# Mutating a minibinder against a Vibrio glycerol dehydratase reactivase subunit

The target is a Vibrio protein of the glycerol dehydratase reactivase beta/small subunit family.

Target sequence: MNLFVDNKPSIHIRYNSSEFPSEWQEVLFGIEEESIPFQLEEIANQELISQAYEASQLSALSVGIACTEQEMVIHQKNLPEEAPLFTANTRTIHNSAALRALGNNAARLVKGIPFKNTFDQTGE

Starting binder: SRKYREIVRLIYEQYLPGLNEGKYQNARFMLNALIRHAPPEDRELLEEARNIFQRAMLEVQAEERRQ

The two are predicted to dock like this:
Amino acid sequence: MNLFVDNKPSIHIRYNSSEFPSEWQEVLFGIEEESIPFQLEEIANQELISQAYEASQLSALSVGIACTEQEMVIHQKNLPEEAPLFTANTRTIHNSAALRALGNNAARLVKGIPFKNTFDQTGE
Amino acid sequence: SRKYREIVRLIYEQYLPGLNEGKYQNARFMLNALIRHAPPEDRELLEEARNIFQRAMLEVQAEERRQ
Repeated sequence: MNLFVDNKPSIHIRYNSSEFPSEWQEVLFGIEEESIPFQLEEIANQELISQAYEASQLSALSVGIACTEQEMVIHQKNLPEEAPLFTANTRTIHNSAALRALGNNAARLVKGIPFKNTFDQTGE
Repeated sequence: SRKYREIVRLIYEQYLPGLNEGKYQNARFMLNALIRHAPPEDRELLEEARNIFQRAMLEVQAEERRQ
């Protein structure tokens, strides 16, 4: 598996569970809808900020994601480790359209194009 | 601090040239993340950077309308 994605630019997505959490499946659909490739990797480490940061450093697309069943952290290669780009929590984001838009916007960060209007991912 | 000043300089270099709505959104998103996590002494630097991008984007939009 890992050998086949070595040379392919992709968003790197790390998850801390036995399988990718179904709670975030709409995010994956949102990224795929924007035609941006991603790769998934299971991890044991529960430090999501550090994991998302490391993923962003390895990603040729400069975007890294790490999640548990309850939290998702999205990071960008040029930000300092302590300052992830945004975080999401399944206790407050449950709507499938909102999850799909989160994925669209992660991909739009890669493309450098404007975000969708349903975006409120920073909690500002 | 030197760390935040250097990061802001990199953001200026990558996103101000050829500024468009996509670059603006990216820079604004990154600066918001920095403001959320930065110590108080760096906030003025970061908010100034955010204001610079906003003014630059307004000028881009105004220039497009002058046609």

All structures and binding outcomes here are computer predictions, not measurements.

1. Carrying R36F, the binder is predicted to bind far worse than the baseline, the best design so far, which for now is the starting one. Arg36, on the binder's second helix, hydrogen-bonds to the backbone of the target's Leu85. Phenylalanine cannot make that bond, but the mutant has no reliable pose, so the cause is uncertain.

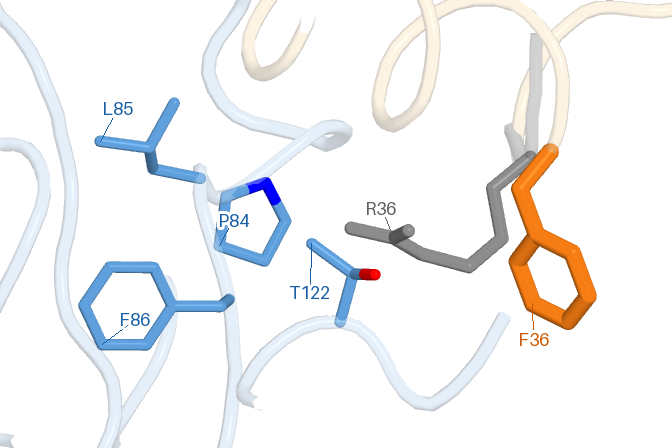
R36F overlaid on the baseline pose near the target's Pro84, Leu85 and Phe86, with the old side chain gray, the new one orange and target residues blue. Throughout, dashed lines are the polar contacts of just the one model drawn; the description keeps to bonds found in a majority of the models.

2. The L34F mutant is scored against the baseline, and its predicted binding is much weaker. The binder's Leu34, also on helix 2, rests against the target's Leu79 and Pro80. With phenylalanine, no convincing complex emerges. A rigid ring may be too bulky for this hydrophobic patch, and leucine stays.

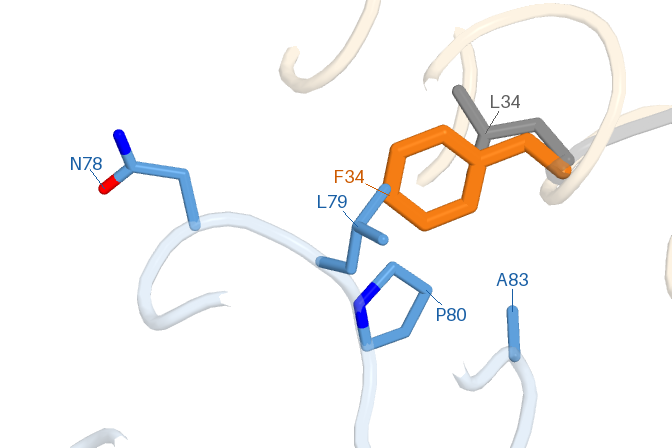
L34F overlaid on the baseline pose beside the target's Leu79 and Pro80.

3. According to the prediction, L45M binds better than the baseline, and takes its place. Neither leucine nor methionine at this helix 3 position keeps up any contact with the target. Elsewhere, the binder's Lys3 picks up the target's Pro80, while its Asn26 slips off the target's Leu109. These shifts do not clearly explain the gain.

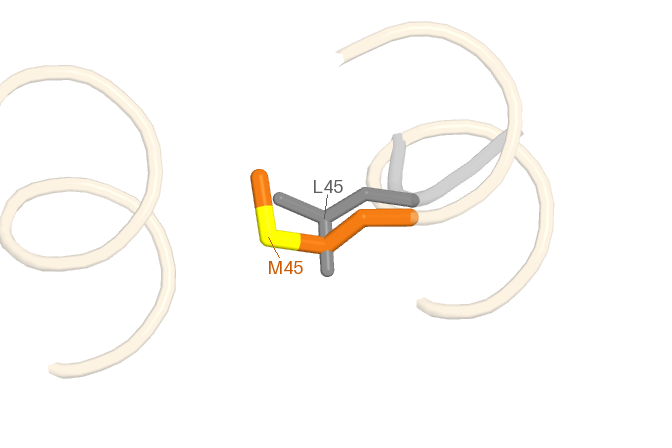
L45M, with no target residue near enough to draw.

4. N26Q modifies helix 2, and the predicted affinity rises. The binder's Asn26 only grazes the target, whereas Gln26 hydrogen-bonds to the backbone of the target's Arg108 and Leu109 and lies against Leu109, Gly112 and Phe115. The extra methylene probably brings the amide within reach of the backbone. The binder's Arg36 loses its bond to the target's Leu85, but the mutant still becomes the baseline.

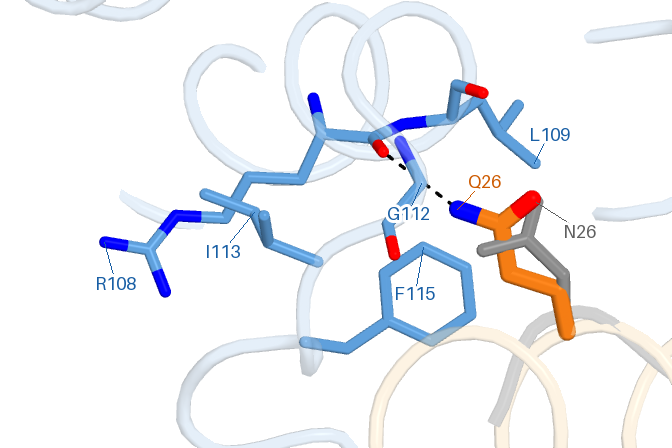
N26Q among the target's Arg108, Leu109, Gly112 and Phe115.

5. H37Y seems to make little difference to predicted binding. His37, on the binder's helix 2, hydrogen-bonds to the backbone of the target's Glu82 and sits against Glu82 and Ala83. Tyrosine keeps the packing and extends it to Pro84, but drops the bond. The binder's Arg36 also gains the target's Thr122, while its Gln26 loses the Leu109 bond. Gains and losses may cancel, and histidine stays.

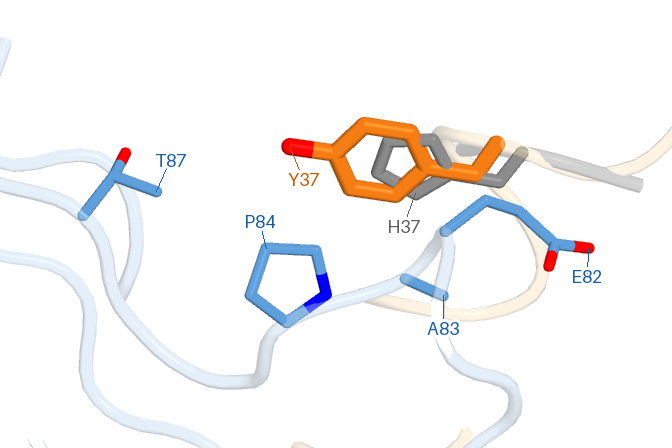
H37Y next to the target's Glu82, Ala83 and Pro84.

6. In silico, the affinity of R36I falls far below the baseline's, and the mutant finds no dependable pose. By now the binder's Arg36 only brushes the target's Pro84, Leu85 and Glu124, so a lost hydrogen bond cannot be the explanation. As with phenylalanine, a hydrophobic side chain may be a poor substitute for a flexible, charged one at the rim of the interface.

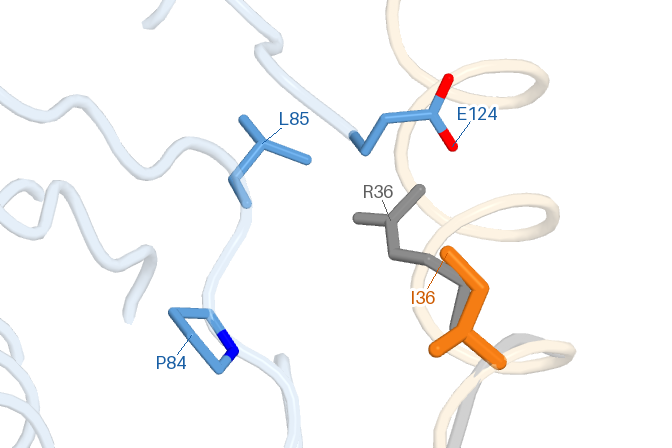
R36I overlaid on the baseline pose near the target's Pro84, Leu85 and Glu124.

7. With M30R, the binder's predicted binding is badly impaired. Met30, on helix 2, leans on the target's Leu79, and the arginine mutant cannot be placed with confidence. Pressing a charge against a leucine is likely to be costly, so methionine remains.

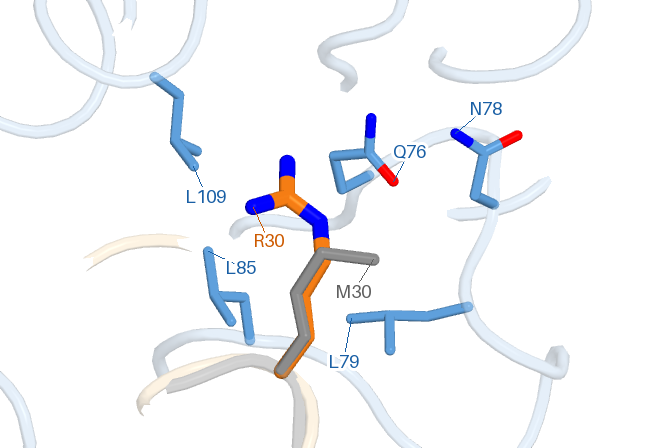
M30R overlaid on the baseline pose near the target's Gln76, Leu79 and Leu85.

8. Set against the baseline, Y4F is predicted to bind worse. The binder's Tyr4, on helix 1, lies against the target's Pro80 and hydrogen-bonds to Glu82. Phenylalanine lacks only the hydroxyl, yet it hardly reaches either residue. That suggests the bond also holds the ring in place, and tyrosine is kept.

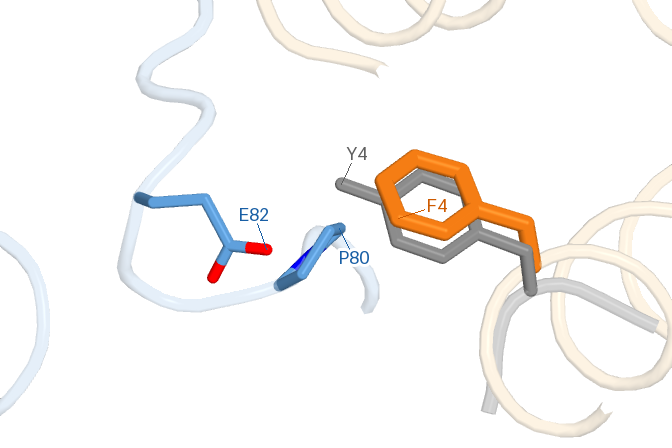
Y4F beside the target's Pro80 and Glu82.

9. The prediction has A33P binding far worse than the baseline, with no trustworthy pose. The binder's Ala33 makes only glancing contact with the target's Ala83 and Pro84, but it lies within helix 2. Proline has no backbone NH to donate, and probably distorts the helix that carries much of the interface.

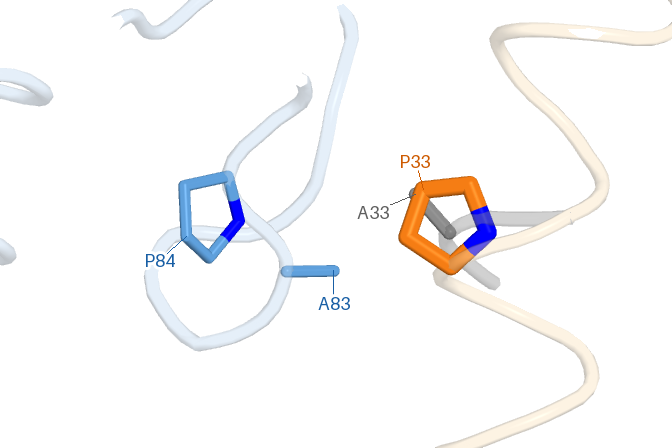
A33P overlaid on the baseline pose near the target's Ala83 and Pro84.

10. E21K reverses a charge on helix 2, and the modelled affinity rises, making this the new baseline. The binder's Glu21 rests on the target's Pro114, while lysine has no lasting contact. The binder's Gln26 trades its backbone bond with the target's Leu109 for one with Ile113, and its Lys3 leaves Pro80. A positive charge might suit this acidic target overall, but the contacts offer no clear reason.

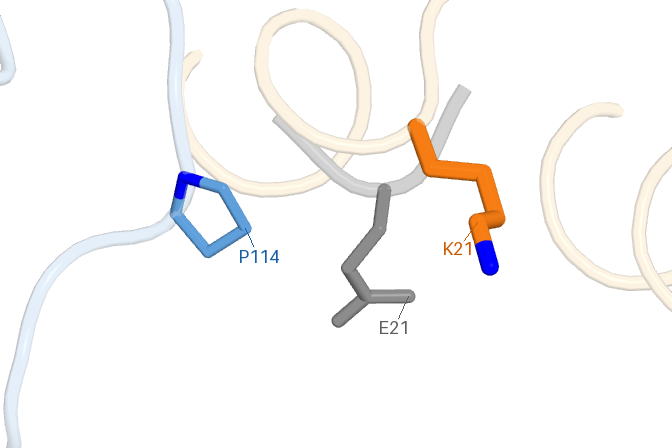
E21K near the target's Pro114.

11. H37Y, now on the baseline containing Lys21, seems to hurt predicted binding. Tyrosine again adds the target's Pro84 and gives up the bond to the Glu82 backbone. The binder's Lys3 and Lys21 gain contact with the target's Pro80 and Pro114 respectively, but its Gln26 comes off Phe115. The same mutation can evidently fare differently in another background, and in neither does the larger ring beat histidine.

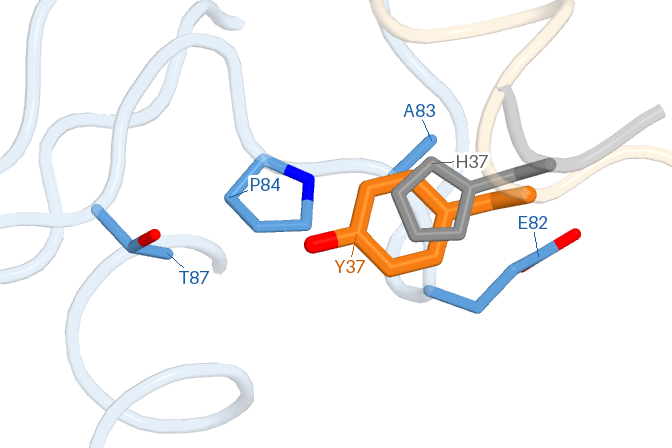
H37Y with the target's Glu82, Ala83 and Pro84.

12. In silico, Y4W declines in affinity relative to the baseline. Tryptophan preserves the binder's contact with the target's Pro80 but loses the hydrogen bond to Glu82. Both replacements for Tyr4 lose that bond, which points to the hydroxyl as the feature worth keeping.

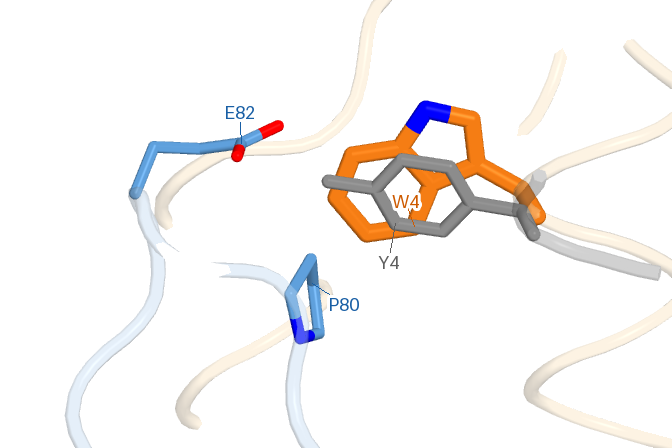
Y4W beside the target's Pro80 and Glu82.

13. Carrying G22A, the binder is expected to bind far more weakly. Its Gly22, on helix 2, skims the target's Gly112, Ile113 and Pro114 loop. Alanine adds packing against Ile113 and Pro114, but the binder's Gln26 loses its contact with Gly112 and its bond to Ile113. Even a methyl group appears to prop the two surfaces apart, so glycine stays.

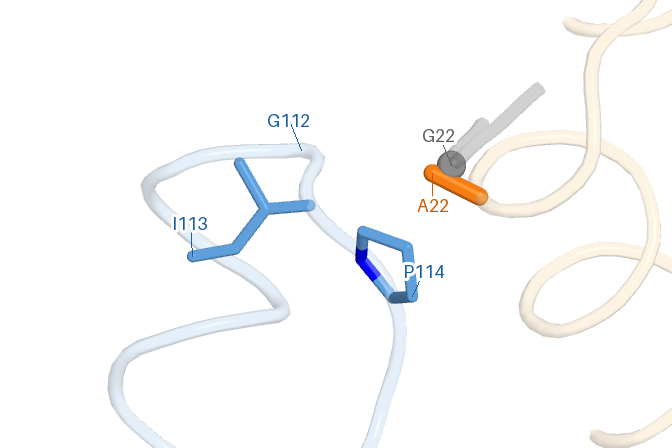
G22A facing the target's Gly112, Ile113 and Pro114.

14. The G22D/K23A mutant is compared with the baseline, and its predicted binding is far worse. The binder's Gly22 and Lys23 both lightly touch the target's Gly112, and the double mutant yields no credible complex. Aspartate may crowd the loop as alanine seems to, though its effect cannot be separated from that of losing lysine.

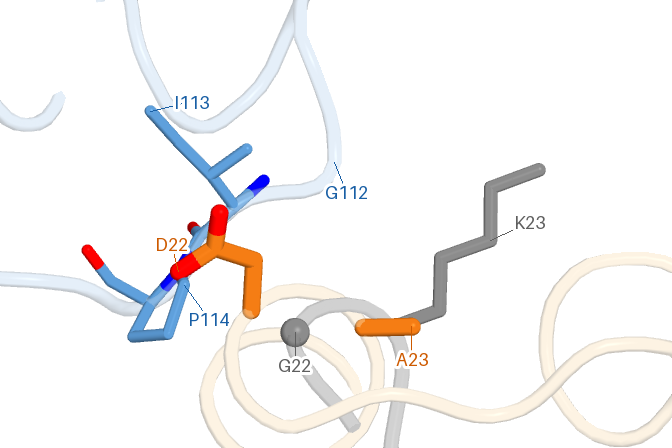
G22D/K23A overlaid on the baseline pose by the target's Gly112, Ile113 and Pro114.

15. According to the prediction, I7A/L34M binds better than the baseline, and both mutations are carried forward. On helix 1, alanine keeps isoleucine's contact with the target's Pro80. On helix 2, methionine keeps leucine's contacts with Leu79 and Pro80. The binder's Tyr4 now also packs against the target's Glu82, and its Tyr15 hydrogen-bonds to Gln76. A smaller side chain and a more flexible one may let the binder settle closer, but neither can be credited alone.

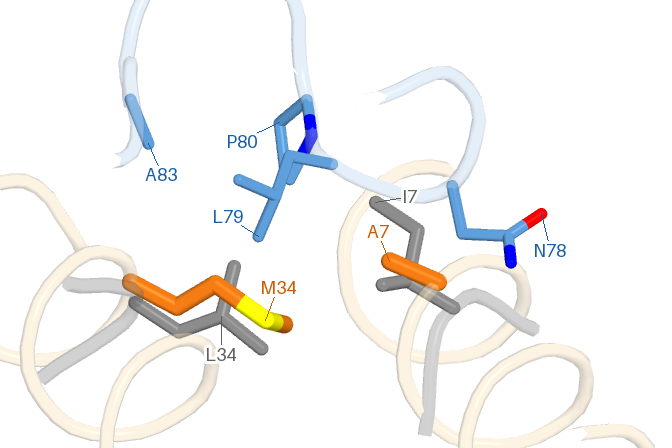
I7A/L34M around the target's Leu79 and Pro80.

16. K3H alters helix 1, and the predicted affinity falls. The binder's Lys3 lies against the target's Pro80 and forms a salt bridge with Glu82. Histidine keeps the packing but offers Glu82 only a hydrogen bond. Being mostly uncharged, it is probably a weaker partner for the carboxylate, and lysine remains.

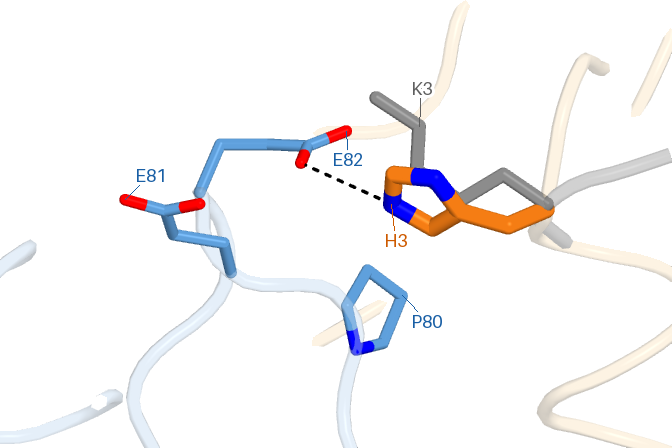
K3H near the target's Pro80, Glu81 and Glu82.

17. G22F seems to hurt predicted binding severely. Unlike glycine, the ring packs against the target's Pro114, and farther along the helix the binder's Ala33 and Arg36 engage Leu85. However, the binder loses its hydrogen bonds from Tyr15 to the target's Gln76, from Lys23 to Gly112 and from Gln26 to Ile113. Once more, a side chain here appears to disrupt a close fit.

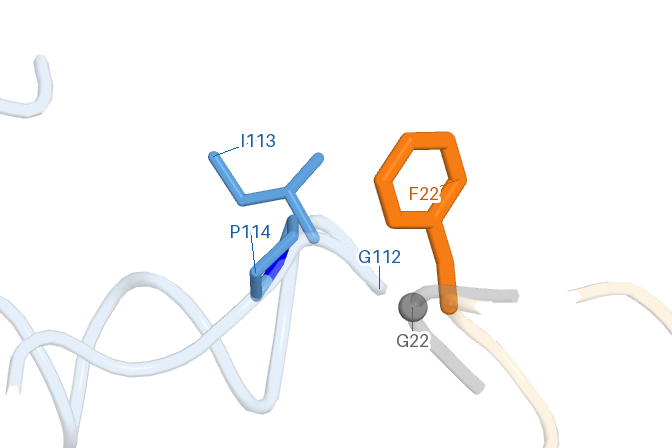
G22F facing the target's Gly112, Ile113 and Pro114.

18. In silico, the affinity of Q25K drops far below the baseline's. The binder's Gln25, on helix 2, lies across the target's Pro114 and Phe115 and hydrogen-bonds to the Phe115 backbone. Lysine holds none of these contacts, and the pose moves, separating the binder's Tyr15 from the target's Gln76 and its Phe29 from Phe86. The neutral amide likely anchors the helix, and glutamine stays.

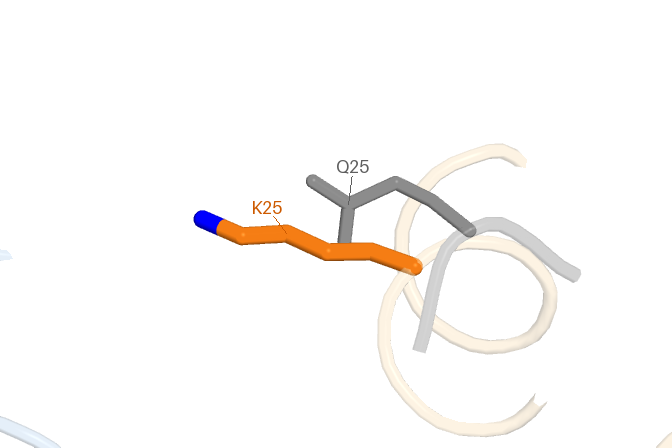
Q25K with the old binder overlaid on the new pose and no target residue near enough to draw.

The best design overall is mutant 15, which carries I7A/E21K/N26Q/L34M/L45M. It is predicted to bind far better than the starting binder, with a confidently modelled interface.

Final binder: SRKYREAVRLIYEQYLPGLNKGKYQQARFMLNAMIRHAPPEDREMLEEARNIFQRAMLEVQAEERRQ

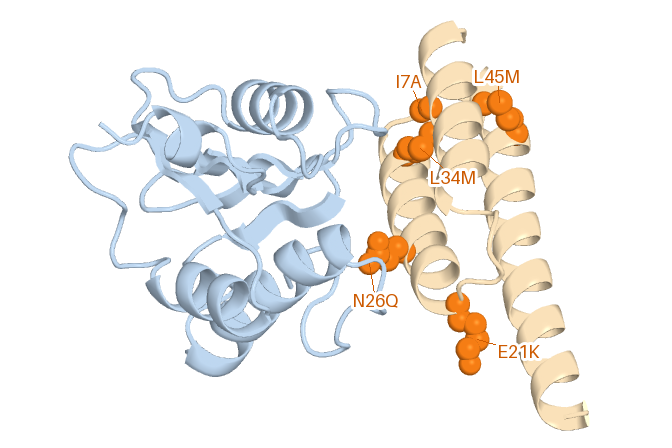
The final complex, with the target pale blue, the binder pale orange and the side chains that differ from the start as orange spheres.

So what does this target want? Around its Arg108 to Phe115 stretch, the predictions favor a close approach and hydrogen bonds to the backbone. The binder supplies these with glutamines at 25 and 26, the backbone of Lys23, and glycine at 22. Its Phe29, never mutated here, covers the target's Phe86 and Phe115.

At the target's Leu79 and Pro80, the predictions favor nonpolar, nonaromatic binder side chains: Met30, with Met34 and Ala7 as a pair. The target's Glu82 is best served by Lys3's charge, Tyr4's hydroxyl and His37's bond to its backbone, while the binder's Tyr15 reaches Gln76. Lys21 and Met45 are favored too, for reasons the contacts leave open.

The predictions argue against any side chain at binder position 22, lysine at 25, arginine at 30, proline at 33, phenylalanine at 34 and hydrophobic replacements for Arg36. Above all, they disfavor buying extra packing at the cost of existing hydrogen bonds.